The target was a resolvase from Mycobacteriales, a member of a family of enzymes that recombine DNA at specific sites.

Target sequence: MATMNLTQYAQTQGISTKTAQRWFKNGTLPHPARKVGRLILVDVSDTPVSQSTRPARTALYLSDPRSASELKEWAFSRGMRIDETCREDDSSTVLKRLLADQTVTRIVTDSHPAADLLSAALSAQGREFITVAPHTSFTPRIASSAGA

The starting design was a minibinder of 93 residues: SEEALKAALRKFLELLEDMKNSGASKDDILDIIELFFILFPDAFDQIMGNQGDDEFDIEDFFSGNNGGDDDFDDDFDYSFNEFISKARALLSR

Backbone model:
């Protein structure tokens, strides 16, 4: 059977139905899904769509748009390709989308107040949340100015 | 990765308590709770005891507006303290 409802899908993935519903609402389900009437049907084929070799996607998440070229240069010097560039918004909707998107394995930002939390959380998932302090900004360089 | 989850949860609780004590708005606190829910939904469900509901709404759980009384802040404080208590119990296991 290649098609199942969302509740059955959640059981096969070892997640709650609420988690699967949230993934569908956010557009982050790892399998294609469609709504037929009131049902959500997930196409779970034997051919892995993105399970065995997920593309490593890197997103640039900017709090200051002036940081863009420095962060792009940082990423490029490390052989990374930036797959999308995003700006912080007031409702954190962009960040929440990036966090929920399992194909985004790396998020590079210039600063974020919850950076320690997000780094720890993504590391637990085998993903990366990286903060790069740009040279043209006085965004904190705490370790070098503290003195020893 | 259970140790990494507990480390993240501890940082998360520290941030929430600091925000609450600093007078942060309910919406700001809920935004942080939603980040945790997005990142660790099964751990979050375990903390909340989320059983039998097909759709969990974080705003509804922490809402004081459904109580029928005018004391909105007490209902949020109760739900917040309940969440913190349950999350700390998970850390102690």

The site lay on two target helices, one presenting Lys96, Leu99 and Ala100, the other Asp116, Leu117, Ala121, Ala124 and Gln125. Together they formed a largely hydrophobic surface with charged and polar margins, which the binder met mainly with its first two helices. All structures were computed, and every verdict on binding is a prediction based on scoring a modeled interface, not a measurement.

## Variant 1: Ser1Pro

Ser1Pro left the score about level with the starting design. The binder's terminal serine had only grazed target Ala124, and proline made no lasting contact. The pose shifted, bringing binder Ala8 against target Ala121 and binder Lys11 against target Leu117, but the starting sequence remained the working design.

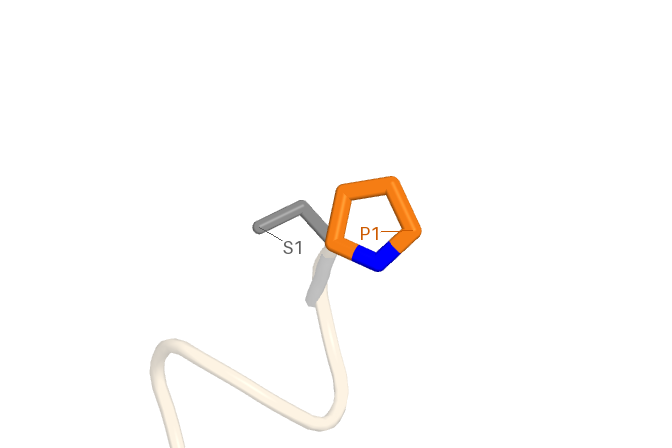
Ser1Pro is shown with the old binder laid onto the new pose, the old side chain gray and the new one orange; target residues, blue in other close-ups, are too distant to appear. Dashes in these pictures mark polar contacts in a single prediction; the text counts only contacts that most of the models share.

## Variant 2: Tyr78Lys

Tyr78Lys made no appreciable difference to the score and was not kept. Neither side chain at this position in the binder's fifth helix engaged the target steadily, which probably explains why a charge could replace an aromatic ring.

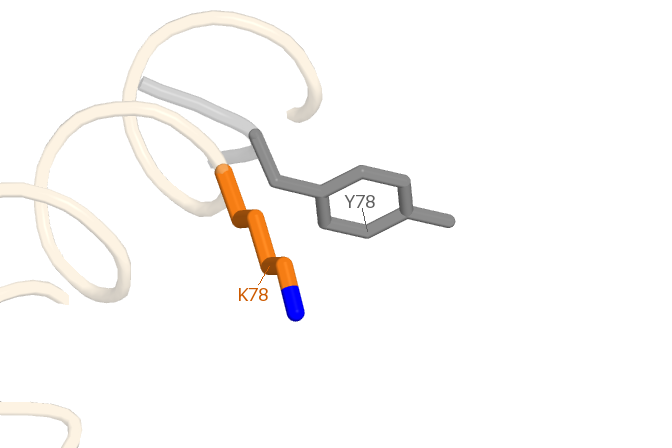
Tyr78Lys is shown with no target residue near enough to draw.

## Variant 3: Ala8Gln and Glu34Asp

Together, Ala8Gln and Glu34Asp scored on a par with the working design, which stayed unchanged. In the first helix, Gln8 rested on target Ala120, where alanine had lightly touched target Leu117, Ala120 and Ala121. In the second, the shorter Asp34 preserved the salt bridge to target Lys96 in a shifted pose, suggesting that either acid could serve that lysine.

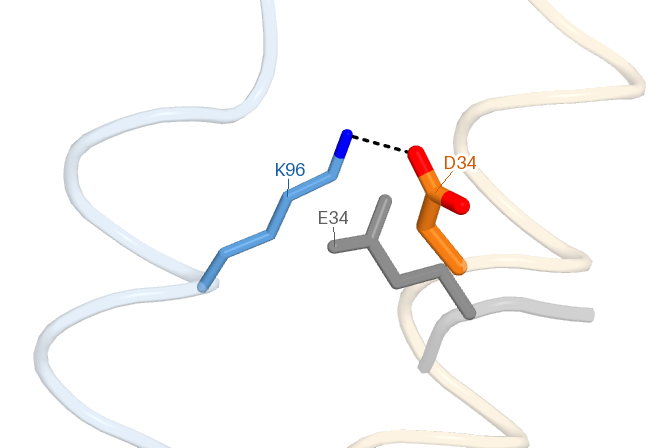
Glu34Asp is shown beside target Lys96.

## Variant 4: Ser1His

Ser1His was neither superior nor inferior by the score and was set aside. Although the pose moved, histidine merely brushed target Ala124, as serine had. Taken with the proline result, this suggested that the binder's first residue contributed little.

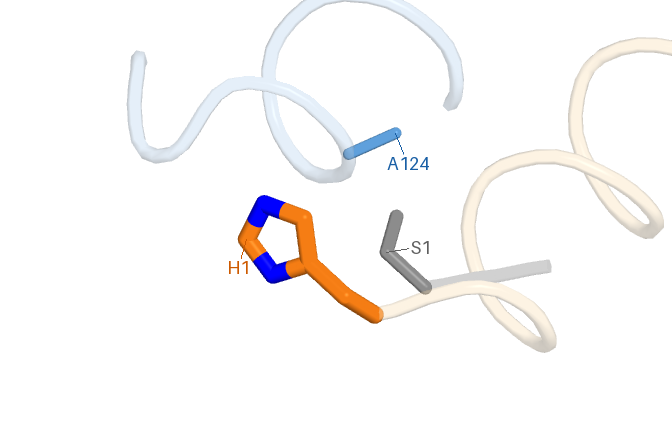
Ser1His is shown with target Ala124.

## Variant 5: Ala4Gln and Ala8Gly

The pairing of Ala4Gln with Ala8Gly was inferior by the score. Binder Ala4 had sat against target Ala124, with binder Ala8 close to the same target helix, but the variant could not be placed reliably. Glycine may have loosened the binder's first helix, or polar glutamine may have suited the nonpolar patch poorly; the two effects could not be separated.

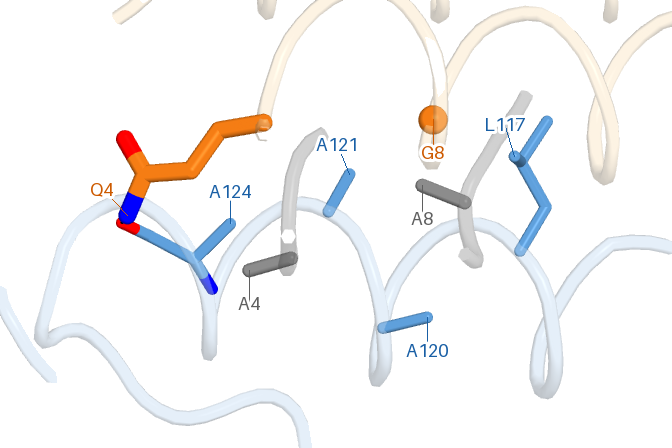
Ala8Gly and Ala4Gln are shown with target Leu117, Ala120, Ala121 and Ala124.

## Variant 6: Ala4Tyr and Leu13Ile

The pairing of Ala4Tyr with Leu13Ile was superior by the score and became the working design. Tyr4 kept the contact with target Ala124, offering a broad ring to its methyl group, while binder Lys11 and Phe36 both gained packing against target Leu117. Binder position 13 had no stable contact before or after. Tyrosine was thus the likelier contributor, though neither substitution was tested alone.

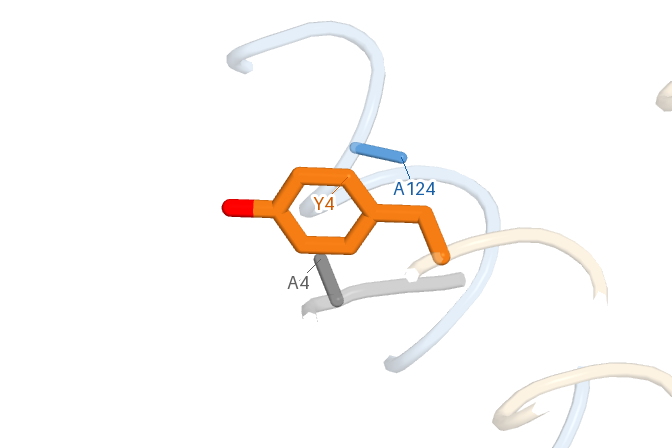
Ala4Tyr is shown next to target Ala124.

## Variant 7: Leu35Val and Pro41Lys

With Leu35Val and Pro41Lys, the design was far inferior by the score. Leu35, in the binder's second helix, had lain against target Leu95, Lys96 and Leu99, and Pro41, in its third, against target Thr19 and Trp23. No trustworthy pose emerged for the variant. Valine is shorter and less favorable in helices, and lysine put a flexible, charged chain where a compact ring had been, so either could have been responsible.

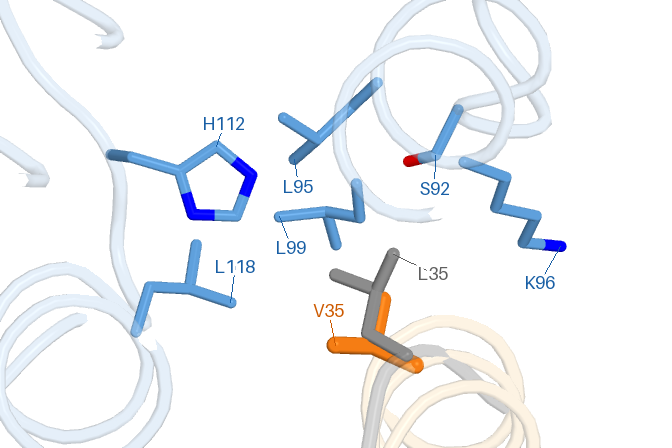
Leu35Val is shown with the variant laid onto the earlier pose, among target Ser92, Leu95, Lys96, Leu99, His112 and Leu118.

## Variant 8: Tyr4Trp and Phe37Tyr

Tyr4Trp with Phe37Tyr scored as inferior to the working design. Trp4 still reached target Ala124, but Tyr37 lost phenylalanine's faint contact with target Arg22. The pose shifted and binder Phe36 left target Leu117, so extra bulk at one or both positions may have disturbed the neighboring packing.

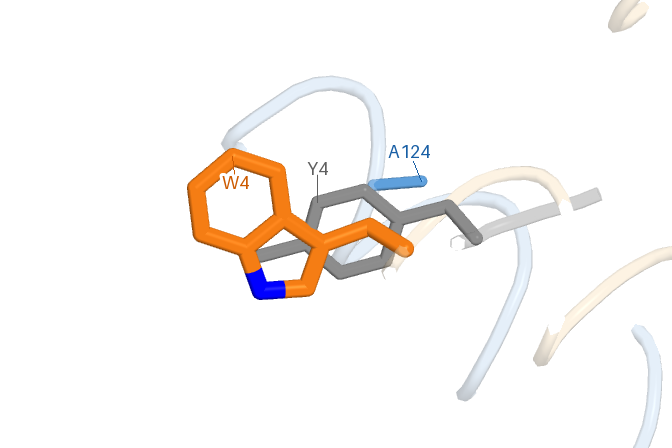
Tyr4Trp is shown alongside target Ala124.

## Variant 9: Ile32Phe

On its own, Ile32Phe proved inferior by the score. In the second helix, phenylalanine pressed against target Ala114 and Leu117, which isoleucine had scarcely reached. However, the binder moved, and its Lys11 lost contact with target Asp116 and Ala120. The ring may have acted as a wedge, gaining local contact at the expense of the first helix.

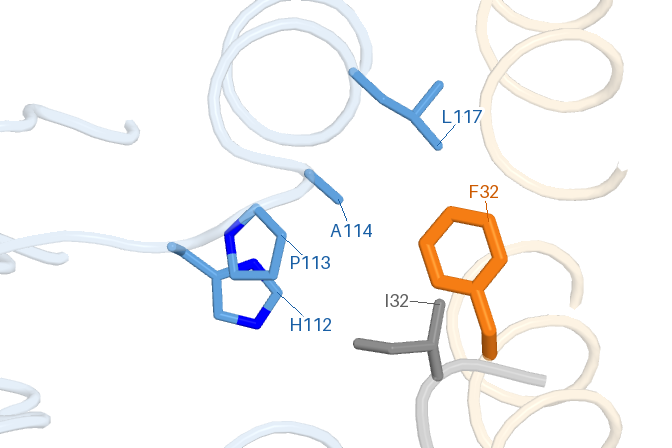
Ile32Phe is shown with target His112, Pro113, Ala114 and Leu117.

## Variant 10: Leu39Gln

The score placed Leu39Gln as inferior to the working design. At the end of the second helix, leucine had nestled against target Leu99 and Ala121. Glutamine retained both in a shifted pose, added target Leu122 and formed a hydrogen bond to target Gln125. The cost of burying a polar amide among hydrophobic side chains probably outweighed those additions.

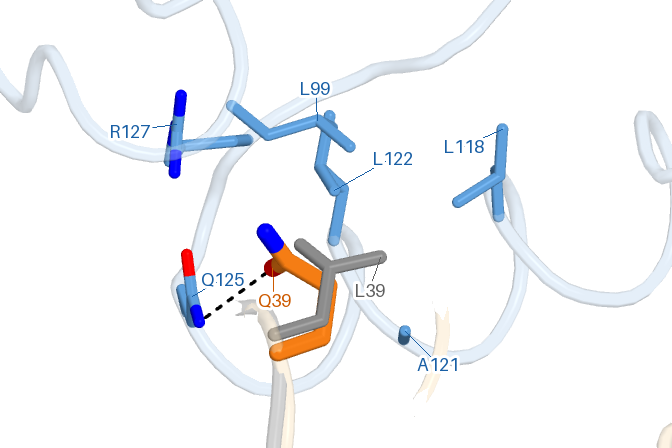
Leu39Gln is shown among target Leu99, Leu118, Ala121, Leu122, Gln125 and Arg127.

## Variant 11: Leu30Val and Asp60Asn

Leu30Val and Asp60Asn together were superior by the score, and both were carried forward. Neither position, in the second and fourth helices respectively, held a steady target contact before or after. The pose shifted and binder Phe44 settled against target Arg38. Any benefit was presumably indirect, and the contacts did not reveal which substitution supplied it.

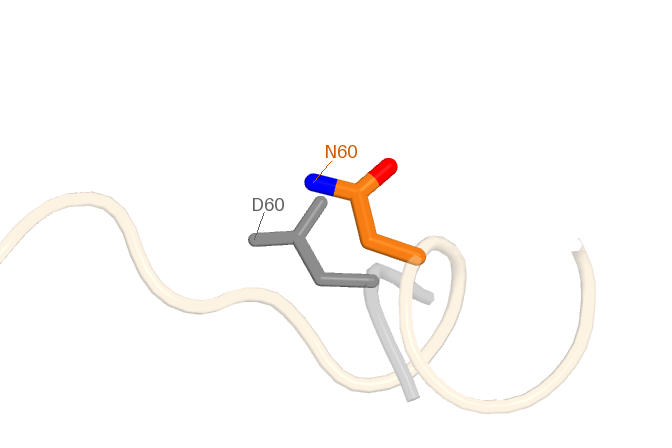
Asp60Asn is shown with the old binder laid onto the new pose and no target residue within drawing distance.

## Variant 12: Asp27Gln

Asp27Gln gave a variant superior by the score and joined the working design. Aspartate, early in the second helix, had lacked a stable partner, and glutamine only skimmed target Gln8. Further along that helix, binder Glu34 gained packing and a hydrogen bond with target Asn5, and binder Ile38 met target Leu41. A longer, neutral side chain may have eased the approach to the target's N-terminal region.

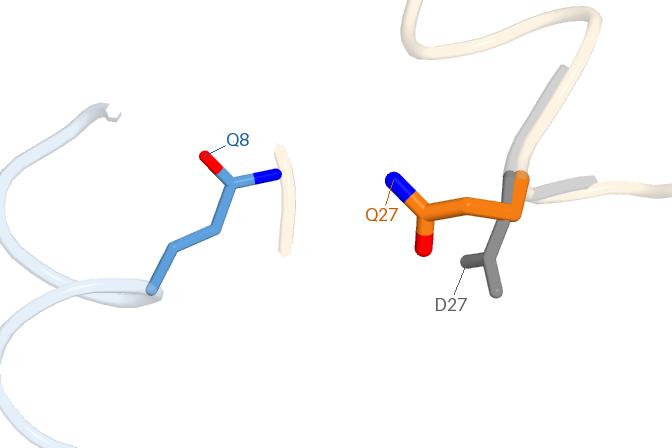
Asp27Gln is shown near target Gln8, with the old binder laid onto the new pose.

## Variant 13: Phe37Trp and Phe44Trp

Combining Phe37Trp and Phe44Trp made the design far inferior by the score. Binder position 37 traded a marginal contact with target Leu39 for one with target Arg22, and position 44 lost its packing against target Arg38. As the pose changed, binder Asp31 lost target Ser91 and its salt bridge to target Lys96, and binder Glu34 lost its hydrogen bond to target Asn5. One or both larger rings apparently could not fit without displacing the binder.

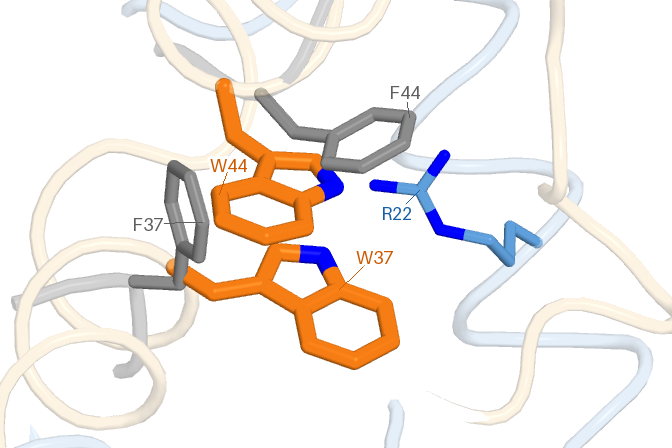
Phe37Trp and Phe44Trp are shown with target Arg22, the old binder laid onto the new pose.

## Variant 14: Phe44His and Asp57Tyr

By the score, Phe44His with Asp57Tyr was inferior. The more polar His44 did not maintain the packing against target Arg38, and Tyr57, in a binder loop, lost aspartate's hydrogen bond to target Thr7. In the altered pose, binder Glu34 and Ile38 also parted from target Asn5 and Leu41, respectively. This retreat from the target's N-terminal region plausibly explained the result, but could not be assigned to either substitution.

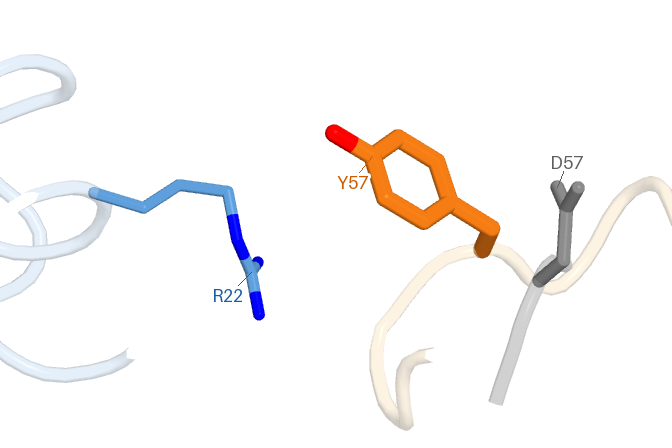
Asp57Tyr is shown with target Arg22, the old binder laid onto the new pose.

## Variant 15: Leu35Met

Leu35Met was superior by the score and was retained. Methionine stayed against target Leu95 and Leu99 while giving up target Lys96. Binder Ala8, Asp31 and Phe40 gained packing against target Ala121, Lys96 and Ala124, respectively, although binder Glu55 lost target Ile40. A long, unbranched hydrophobic chain may have let the helices seat more comfortably, with a reach that the valine tried earlier lacked.

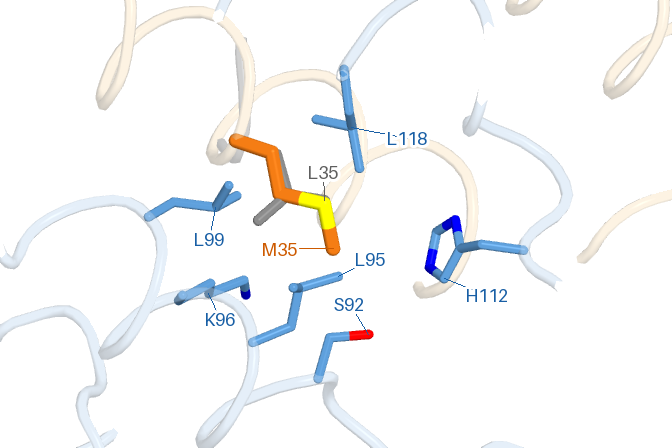
Leu35Met is shown among target Ser92, Leu95, Lys96, Leu99, His112 and Leu118.

## The resulting design and the target's preferences

Variant 15 was the best overall, far superior to the start by the score and with a confidently predicted interface. It carried Ala4Tyr, Leu13Ile, Asp27Gln, Leu30Val, Leu35Met and Asp60Asn.

Final sequence: SEEYLKAALRKFIELLEDMKNSGASKQDIVDIIEMFFILFPDAFDQIMGNQGDDEFDIENFFSGNNGGDDDFDDDFDYSFNEFISKARALLSR

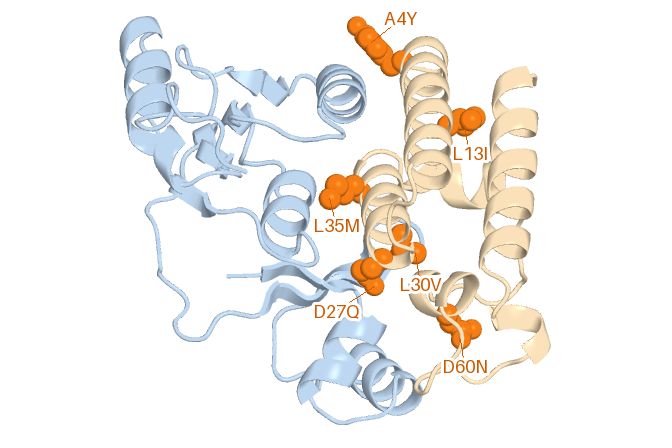
The whole final complex is shown with the target pale blue, the binder pale orange and the side chains that differ from the start as orange spheres.

The predictions favored a hydrophobic center in which binder Met35, Ile38 and Leu39 surrounded target Leu99. Beside it, binder Phe12 and Phe36 covered target Leu117, while binder Tyr4, Ala8 and Phe40 covered the patch formed by target Ala121 and Ala124. Single substitutions supported methionine over leucine at binder position 35, leucine over glutamine at 39, isoleucine over phenylalanine at 32 and glutamine over aspartate at 27.

Around that center, the best model paired binder acids with target bases: Asp31 and Glu34 with Lys96, Asp45 with Arg38, and Glu55 with Lys25. Binder Phe44 also lay against target Arg38, and binder Glu34, Asp57 and Glu59 supplied hydrogen bonds to the target's Asn5, Thr7 and Gln8 cluster. Several of these positions were never varied, so their importance remained an inference.

Paired substitutions gave less specific warnings, against glutamine at binder position 4 with glycine at 8, valine at 35 with lysine at 41, histidine at 44 with tyrosine at 57, and rings bulkier than Tyr4, Phe37 and Phe44. Overall, the predictions favored nonpolar side chains that fitted the center without crowding it, with the surrounding salt bridges and hydrogen bonds left intact.